Student: An arginine on one helix of our target, a KTSC domain-containing protein from Mesorhizobium, sits beside a patch of aromatic side chains. How does the 76-residue minibinder meet this site?

Target: MPSTVIQSINYDPATRTLSVWFVPSGNRYDFNDVPPQTYAAFRKAWSKGRFFNAFIRDRYSYHLVEQSPSG

Starting binder: QKFKLLLKFMSERELKKVFKKIYRAIVRILRKKGKLKRYSKDFAAVMADEIFDELIEKGLEPTEKTVRKYLDKILN

The two are predicted to dock like this:
């Protein structure tokens, strides 16, 4: 069985920021200026990977979120 | 098709090896295109996931040519 690479997604409507977590790295990327309807469609997508490649990957600017050290 | 029938008998470990072969080919191609700064290895893994599914659905073996063909479609 092929594995899914996208572990989870989340969205902050106040900042319009889509967060995407990847496996096995555990890295989180924040995508900027994502409409809430794009997030809603992403959540409902049968294949998160295909949706990401088609509608997220090249459409929105993003950055890798550095993990905060304790303290 | 022959590859589709083979897939029914492949173990999870064998399927992971096929995925890794596709992933490594994608990383090589993206590196030569100078796109690893834009497309991290995490993004390359998502591309590999889609290409793996496409090749499985079409009954195609994962070769350098088939991977490059579908990667070009994903990037365009």
């Amino acid at each position: 069985m092929p594995s899914t690479v996208i572990q989870s997604i989340n969205y902050d409507p106040a900042t319009r920021t889509l967060s995407v977590w990847f496996v096995p790295s555990g890295n989180r990327y924040d995508f900027n200026d994502v409409p809430p309807q794009t997030y809603a469609a992403f959540r409902k997508a049968w294949s998160k990977g295909r949706f990401f490649n088609a509608f997220i990957r090249d459409r929105y600017s993003y950055h890798l979120v550095e993990q905060s050290p304790s303290g | 098709q022959k590859f589709k029938l083979l897939l029914k008998f492949m173990s999870e470990r064998e399927l992971k090896k096929v995925f890794k072969k596709i992933y490594r080919a994608i990383v090589r191609i993206l590196r030569k295109k100078g796109k690893l700064k834009r497309y991290s290895k995490d993004f390359a893994a998502v591309m590999a996931d889609e290409i793996f599914d496409e090749l499985i659905e079409k009954g195609l073996e994962p070769t350098e040519k088939t991977v490059r063909k579908y990667l070009d479609k994903i990037l365009n």

Tutor: Every structure and binding effect here is computed, not measured. That arginine, target R57, touches binder R38, Y39, F43, M47 and I74. The binder's third helix and the loop before it supply most of the interface.

Student: Does the binder's M47->F variant gain or lose affinity?

Tutor: It loses predicted affinity, so we keep the starting design. On helix 3, methionine rests against target R57, while phenylalanine also reaches target N53, and binder Y39 gains a hydrogen bond to R57. These added contacts don't explain the loss.

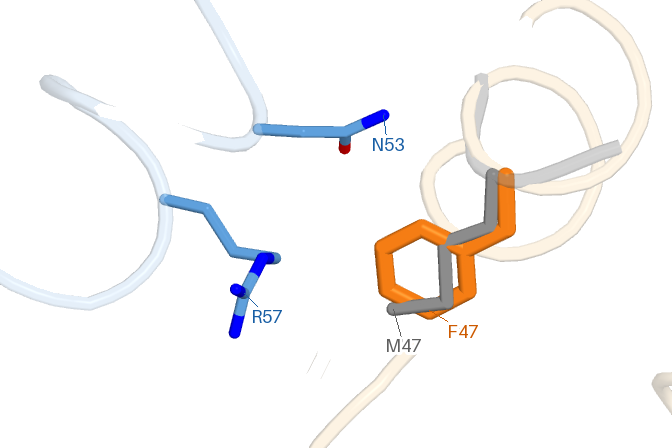
M47->F beside target N53 and R57, with the old side chain gray, the new one orange and target residues blue. Each close-up shows one of several predicted models, with close polar atoms joined by dashes; the text goes by what most predictions agree on, which may be fewer bonds.

Student: After D42->H, does the binder attach better?

Tutor: No, it is predicted to attach far less well. D42, on helix 3, hydrogen-bonds to target S25, N27 and Y29. Histidine loses the N27 bond, suggesting that a compact carboxylate suits this cluster of donors better.

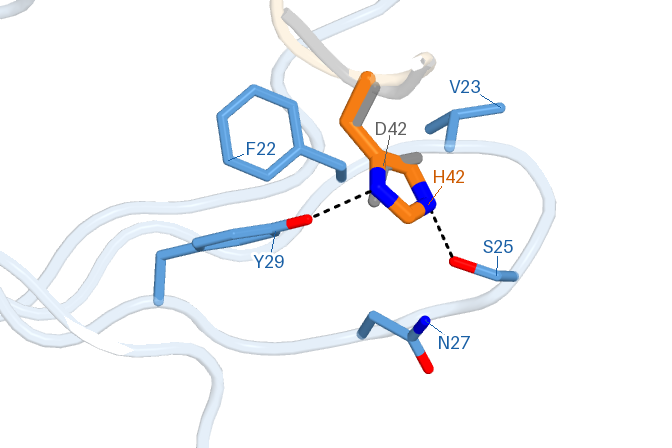
D42->H among target F22, S25, N27 and Y29.

Student: Is it true that D42->M leaves binding unaffected?

Tutor: No, predicted binding drops sharply, so D42 stays. The complex cannot be modelled reliably, perhaps because methionine cannot replace aspartate's hydrogen bonds.

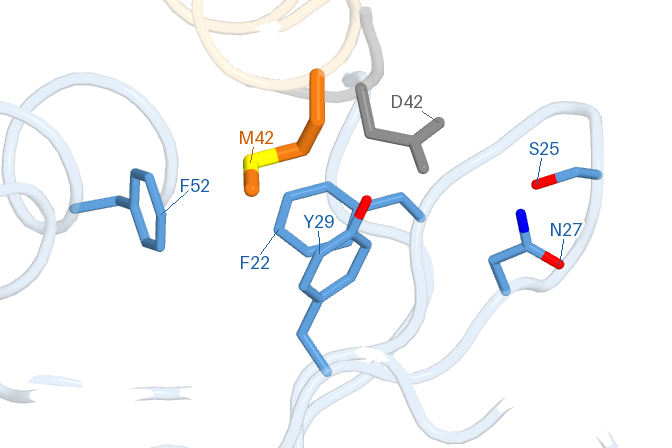
D42->M with target S25, N27 and Y29.

Student: Is V46->G worse at binding than the best design so far?

Tutor: Yes, it is predicted to be far worse. This helix 3 valine nestles among target V5, F22, G49 and F52. Glycine keeps only the backbone hydrogen bond to target N53, probably leaving a hydrophobic hollow empty and loosening the helix.

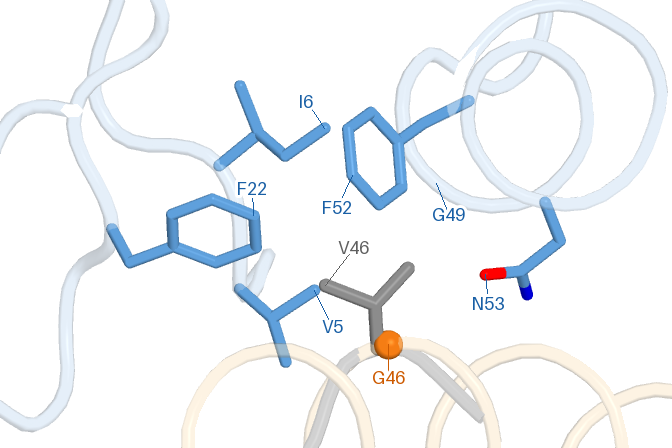
V46->G facing target V5, F22, G49, F52 and N53.

Student: If M47->N/D49->E/E50->D were the only difference, would binding stay the same?

Tutor: No, it is expected to decrease. Along helix 3, N47 hydrogen-bonds to target N53 and R57, E49 adds bonds around target S3 to V5, and D50 still meets target R50 and N53. However, the binder's loop loses its bonds to target D58 and Y62. That may outweigh the gains, but no single substitution can be blamed.

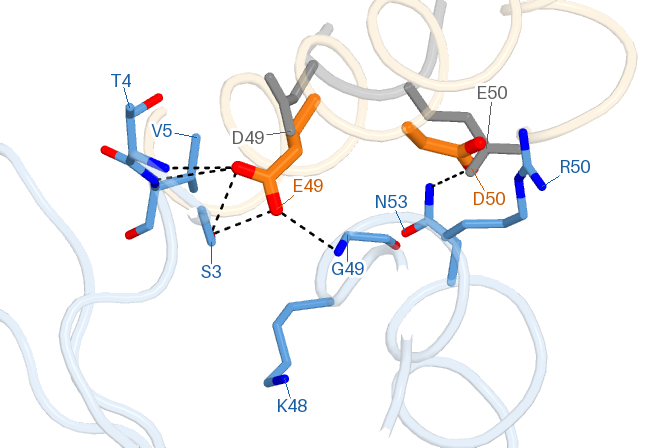
D49->E/E50->D near target S3, V5, G49, R50 and N53.

Student: Does E50->K gain or lose affinity?

Tutor: It loses a great deal of computed affinity. Binder E50 lies against target R50 and hydrogen-bonds to target N53. The lysine variant has no trustworthy placement, and repulsion from the arginine is a plausible cause.

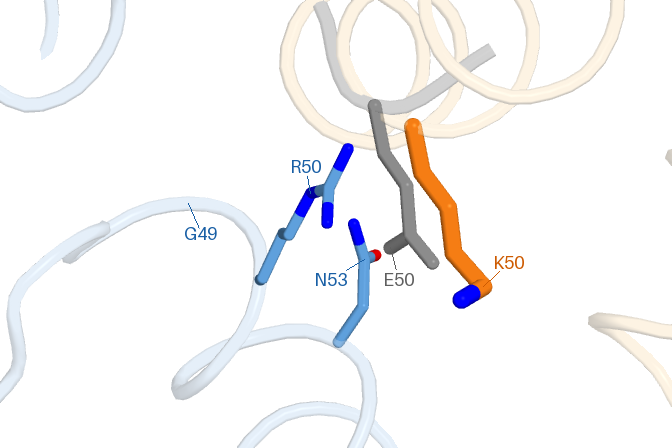
E50->K beside target G49, R50 and N53.

Student: Does the binder attach better after S40->P?

Tutor: Yes, it is predicted to, and this becomes the best design so far. In the loop before helix 3, proline gives up serine's hydrogen bond to target Y29 but still leans on that residue. Its rigidity may steady the loop.

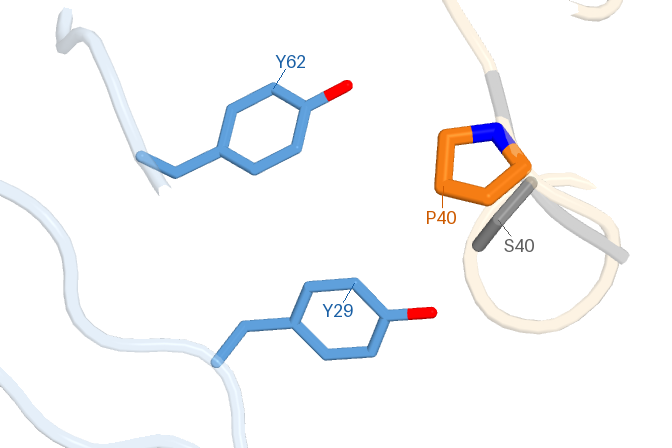
S40->P with target Y29 and Y62.

Student: With P40 in place, is binding unaffected by M47->F?

Tutor: No, modelled binding falls steeply. Phenylalanine again touches target N53 as well as R57, and binder V46 loses its backbone bond to N53. The ring may be crowding that spot.

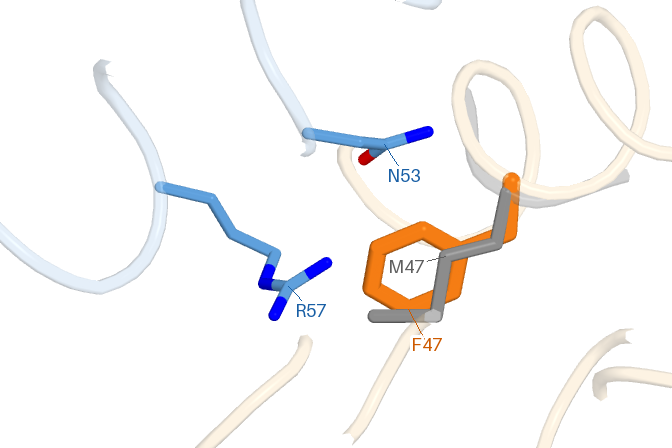
M47->F next to target N53 and R57.

Student: Is M47->R worse than the best design so far?

Tutor: Yes, far worse in the prediction, with no dependable bound arrangement. Where methionine lay along target R57, another positive charge may be repelled.

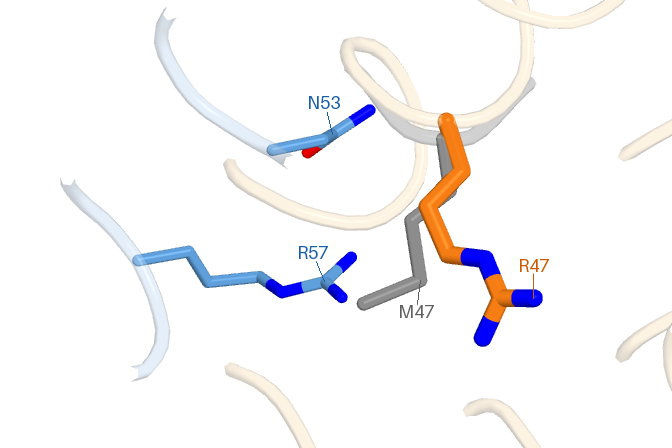
M47->R with target N53 and R57.

Student: If A45->L were the only change, would binding remain the same?

Tutor: No, predicted binding increases, so L45 is carried forward with P40. Both alanine and leucine touch target V5 from helix 3, but leucine presumably covers more nonpolar surface. A salt bridge also appears between binder E57 and target R50.

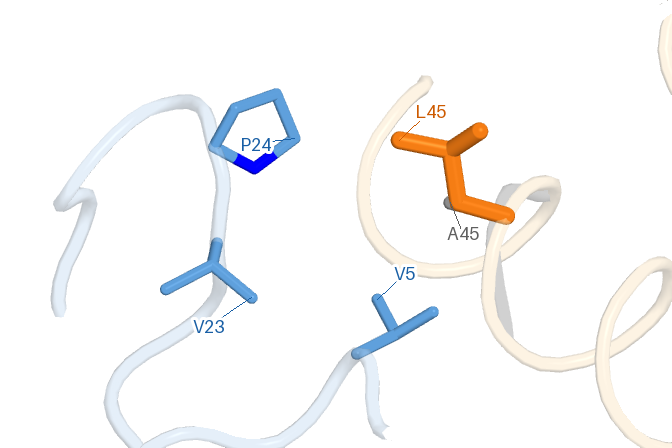
A45->L near target V5, V23 and P24.

Student: On this new background, does M47->F gain or lose affinity?

Tutor: It loses predicted affinity heavily. The ring again adds contact with target N53 while binder V46 loses its bond there. Binder P40 also parts from target Y62, and the new salt bridge disappears.

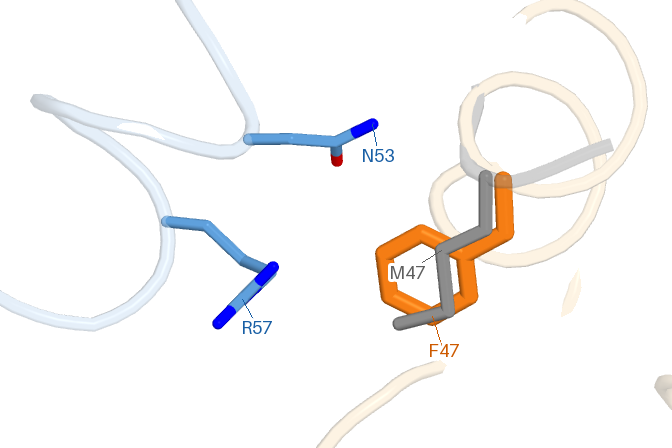
M47->F alongside target N53 and R57.

Student: Does the binder attach better with M47->Q?

Tutor: No, it is expected to attach far less well. Glutamine only grazes target N53 and R57, while binder E54 and I74 lose their bonds to target R50 and R57, respectively. Similar length seems insufficient without methionine's nonpolar character.

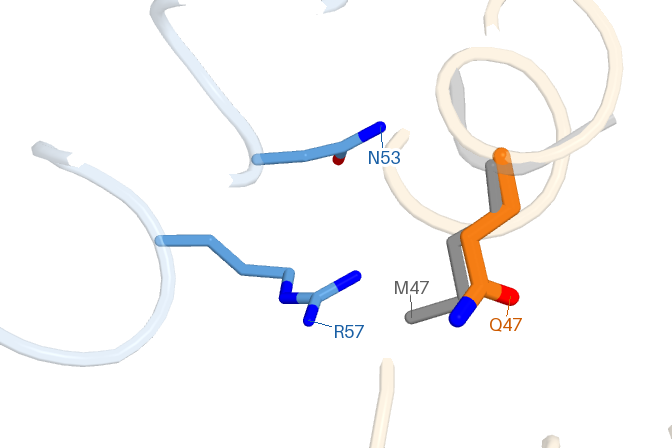
M47->Q near target N53 and R57.

Student: Is it true that P40->D/D42->H/F43->Y leaves binding unaffected?

Tutor: No, computed binding drops greatly, and the binder's position becomes uncertain. F43 normally sits among target F22, Y29, F31, F52, R57 and Y62, where an added hydroxyl may fit poorly. But D42->H was already damaging alone, so tyrosine's share is unknown.

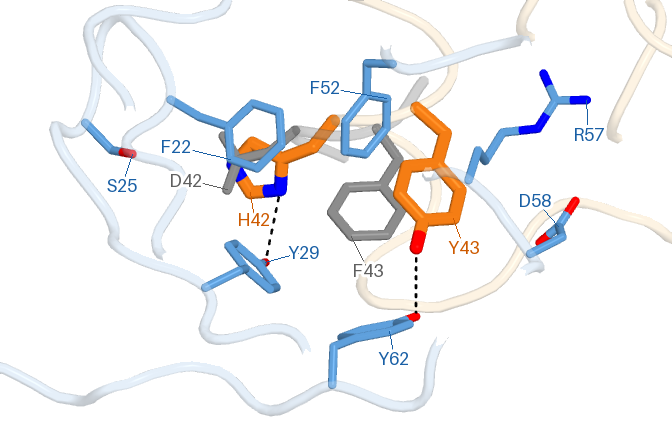
D42->H/F43->Y among target F22, Y29, F52, R57 and Y62.

Student: Is F3->Q/L15->K/L45->F worse at binding?

Tutor: No, it is predicted to be better, and all three substitutions are kept. Where leucine touched only target V5, F45 also reaches P2, V23 and P24. K15, on helix 2, picks up target M1, and binder F19 and F52 gain contacts at the target's N-terminus. Position 3, on helix 1, makes no lasting contact either way. Broader nonpolar coverage may explain the gain, though no substitution is tested alone.

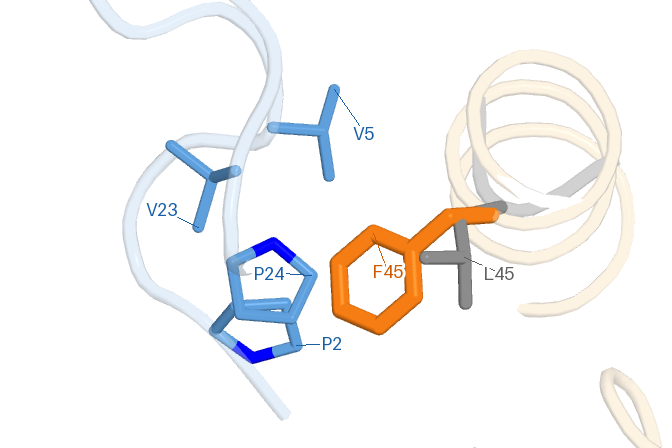
L45->F with target P2, V5, V23 and P24.

Student: With F19->L/F52->I/I74->E as the only difference, would binding hold steady?

Tutor: No, it is predicted to decrease greatly. Binder F19, on helix 2, covered target M1 and P2, and binder F52, on helix 3, touched M1. The backbone of I74, on helix 4, bonded to target R57. None of the replacements keeps a steady contact, and their effects cannot be separated.

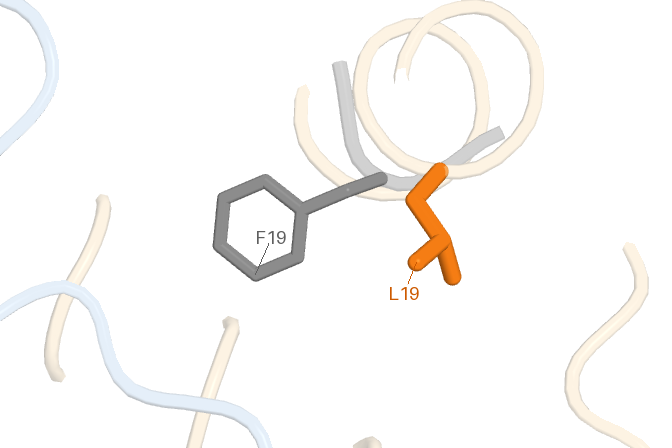
F19->L, with the old binder laid onto the new pose and no target residue near enough to draw.

Student: Does F45->L/M47->F/E54->K gain or lose affinity?

Tutor: It loses much of its predicted affinity. On helix 3, L45 retreats to target V5 alone, F47 again meets target N53 as binder V46's bond there vanishes, and K54 forfeits the salt bridge to target R50. Each could contribute.

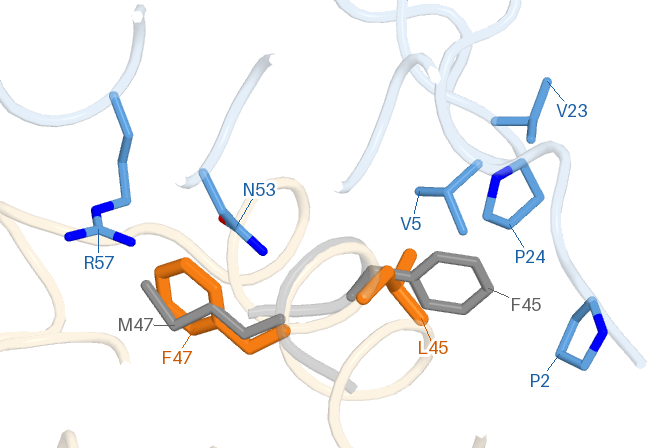
F45->L/M47->F with target P2, V5, V23, P24, N53 and R57.

Student: Which design is best overall?

Tutor: The one carrying F3->Q/L15->K/S40->P/A45->F, which is predicted to bind far better than the start, with a confidently modelled interface.

Final binder: QKQKLLLKFMSEREKKKVFKKIYRAIVRILRKKGKLKRYPKDFAFVMADEIFDELIEKGLEPTEKTVRKYLDKILN

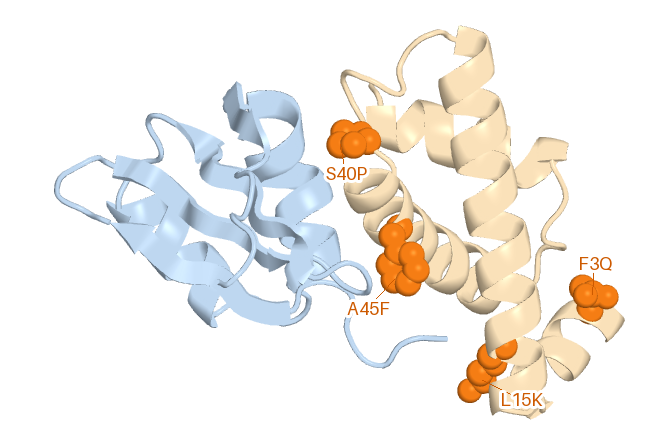
The final complex, with the target pale blue, the binder pale orange and side chains that differ from the start as orange spheres.

Student: What does this target want from a binder?

Tutor: The predictions favor a nonpolar core on helix 3, with F43 in the target's aromatic pocket, V46 filling the neighboring hollow and a flexible M47 along target R57. Around it, they favor D42 for target S25, N27 and Y29, acidic E50 and E54 near target R50, and proline at loop position 40. They also favor a large hydrophobic residue at binder position 45 and, on evidence from combined substitutions, aromatic F19 and F52 over the target's N-terminus.

They argue against glycine at binder position 46, histidine or methionine at 42, lysine facing target R50, and aromatic, polar or positive replacements for M47, even when these add contacts.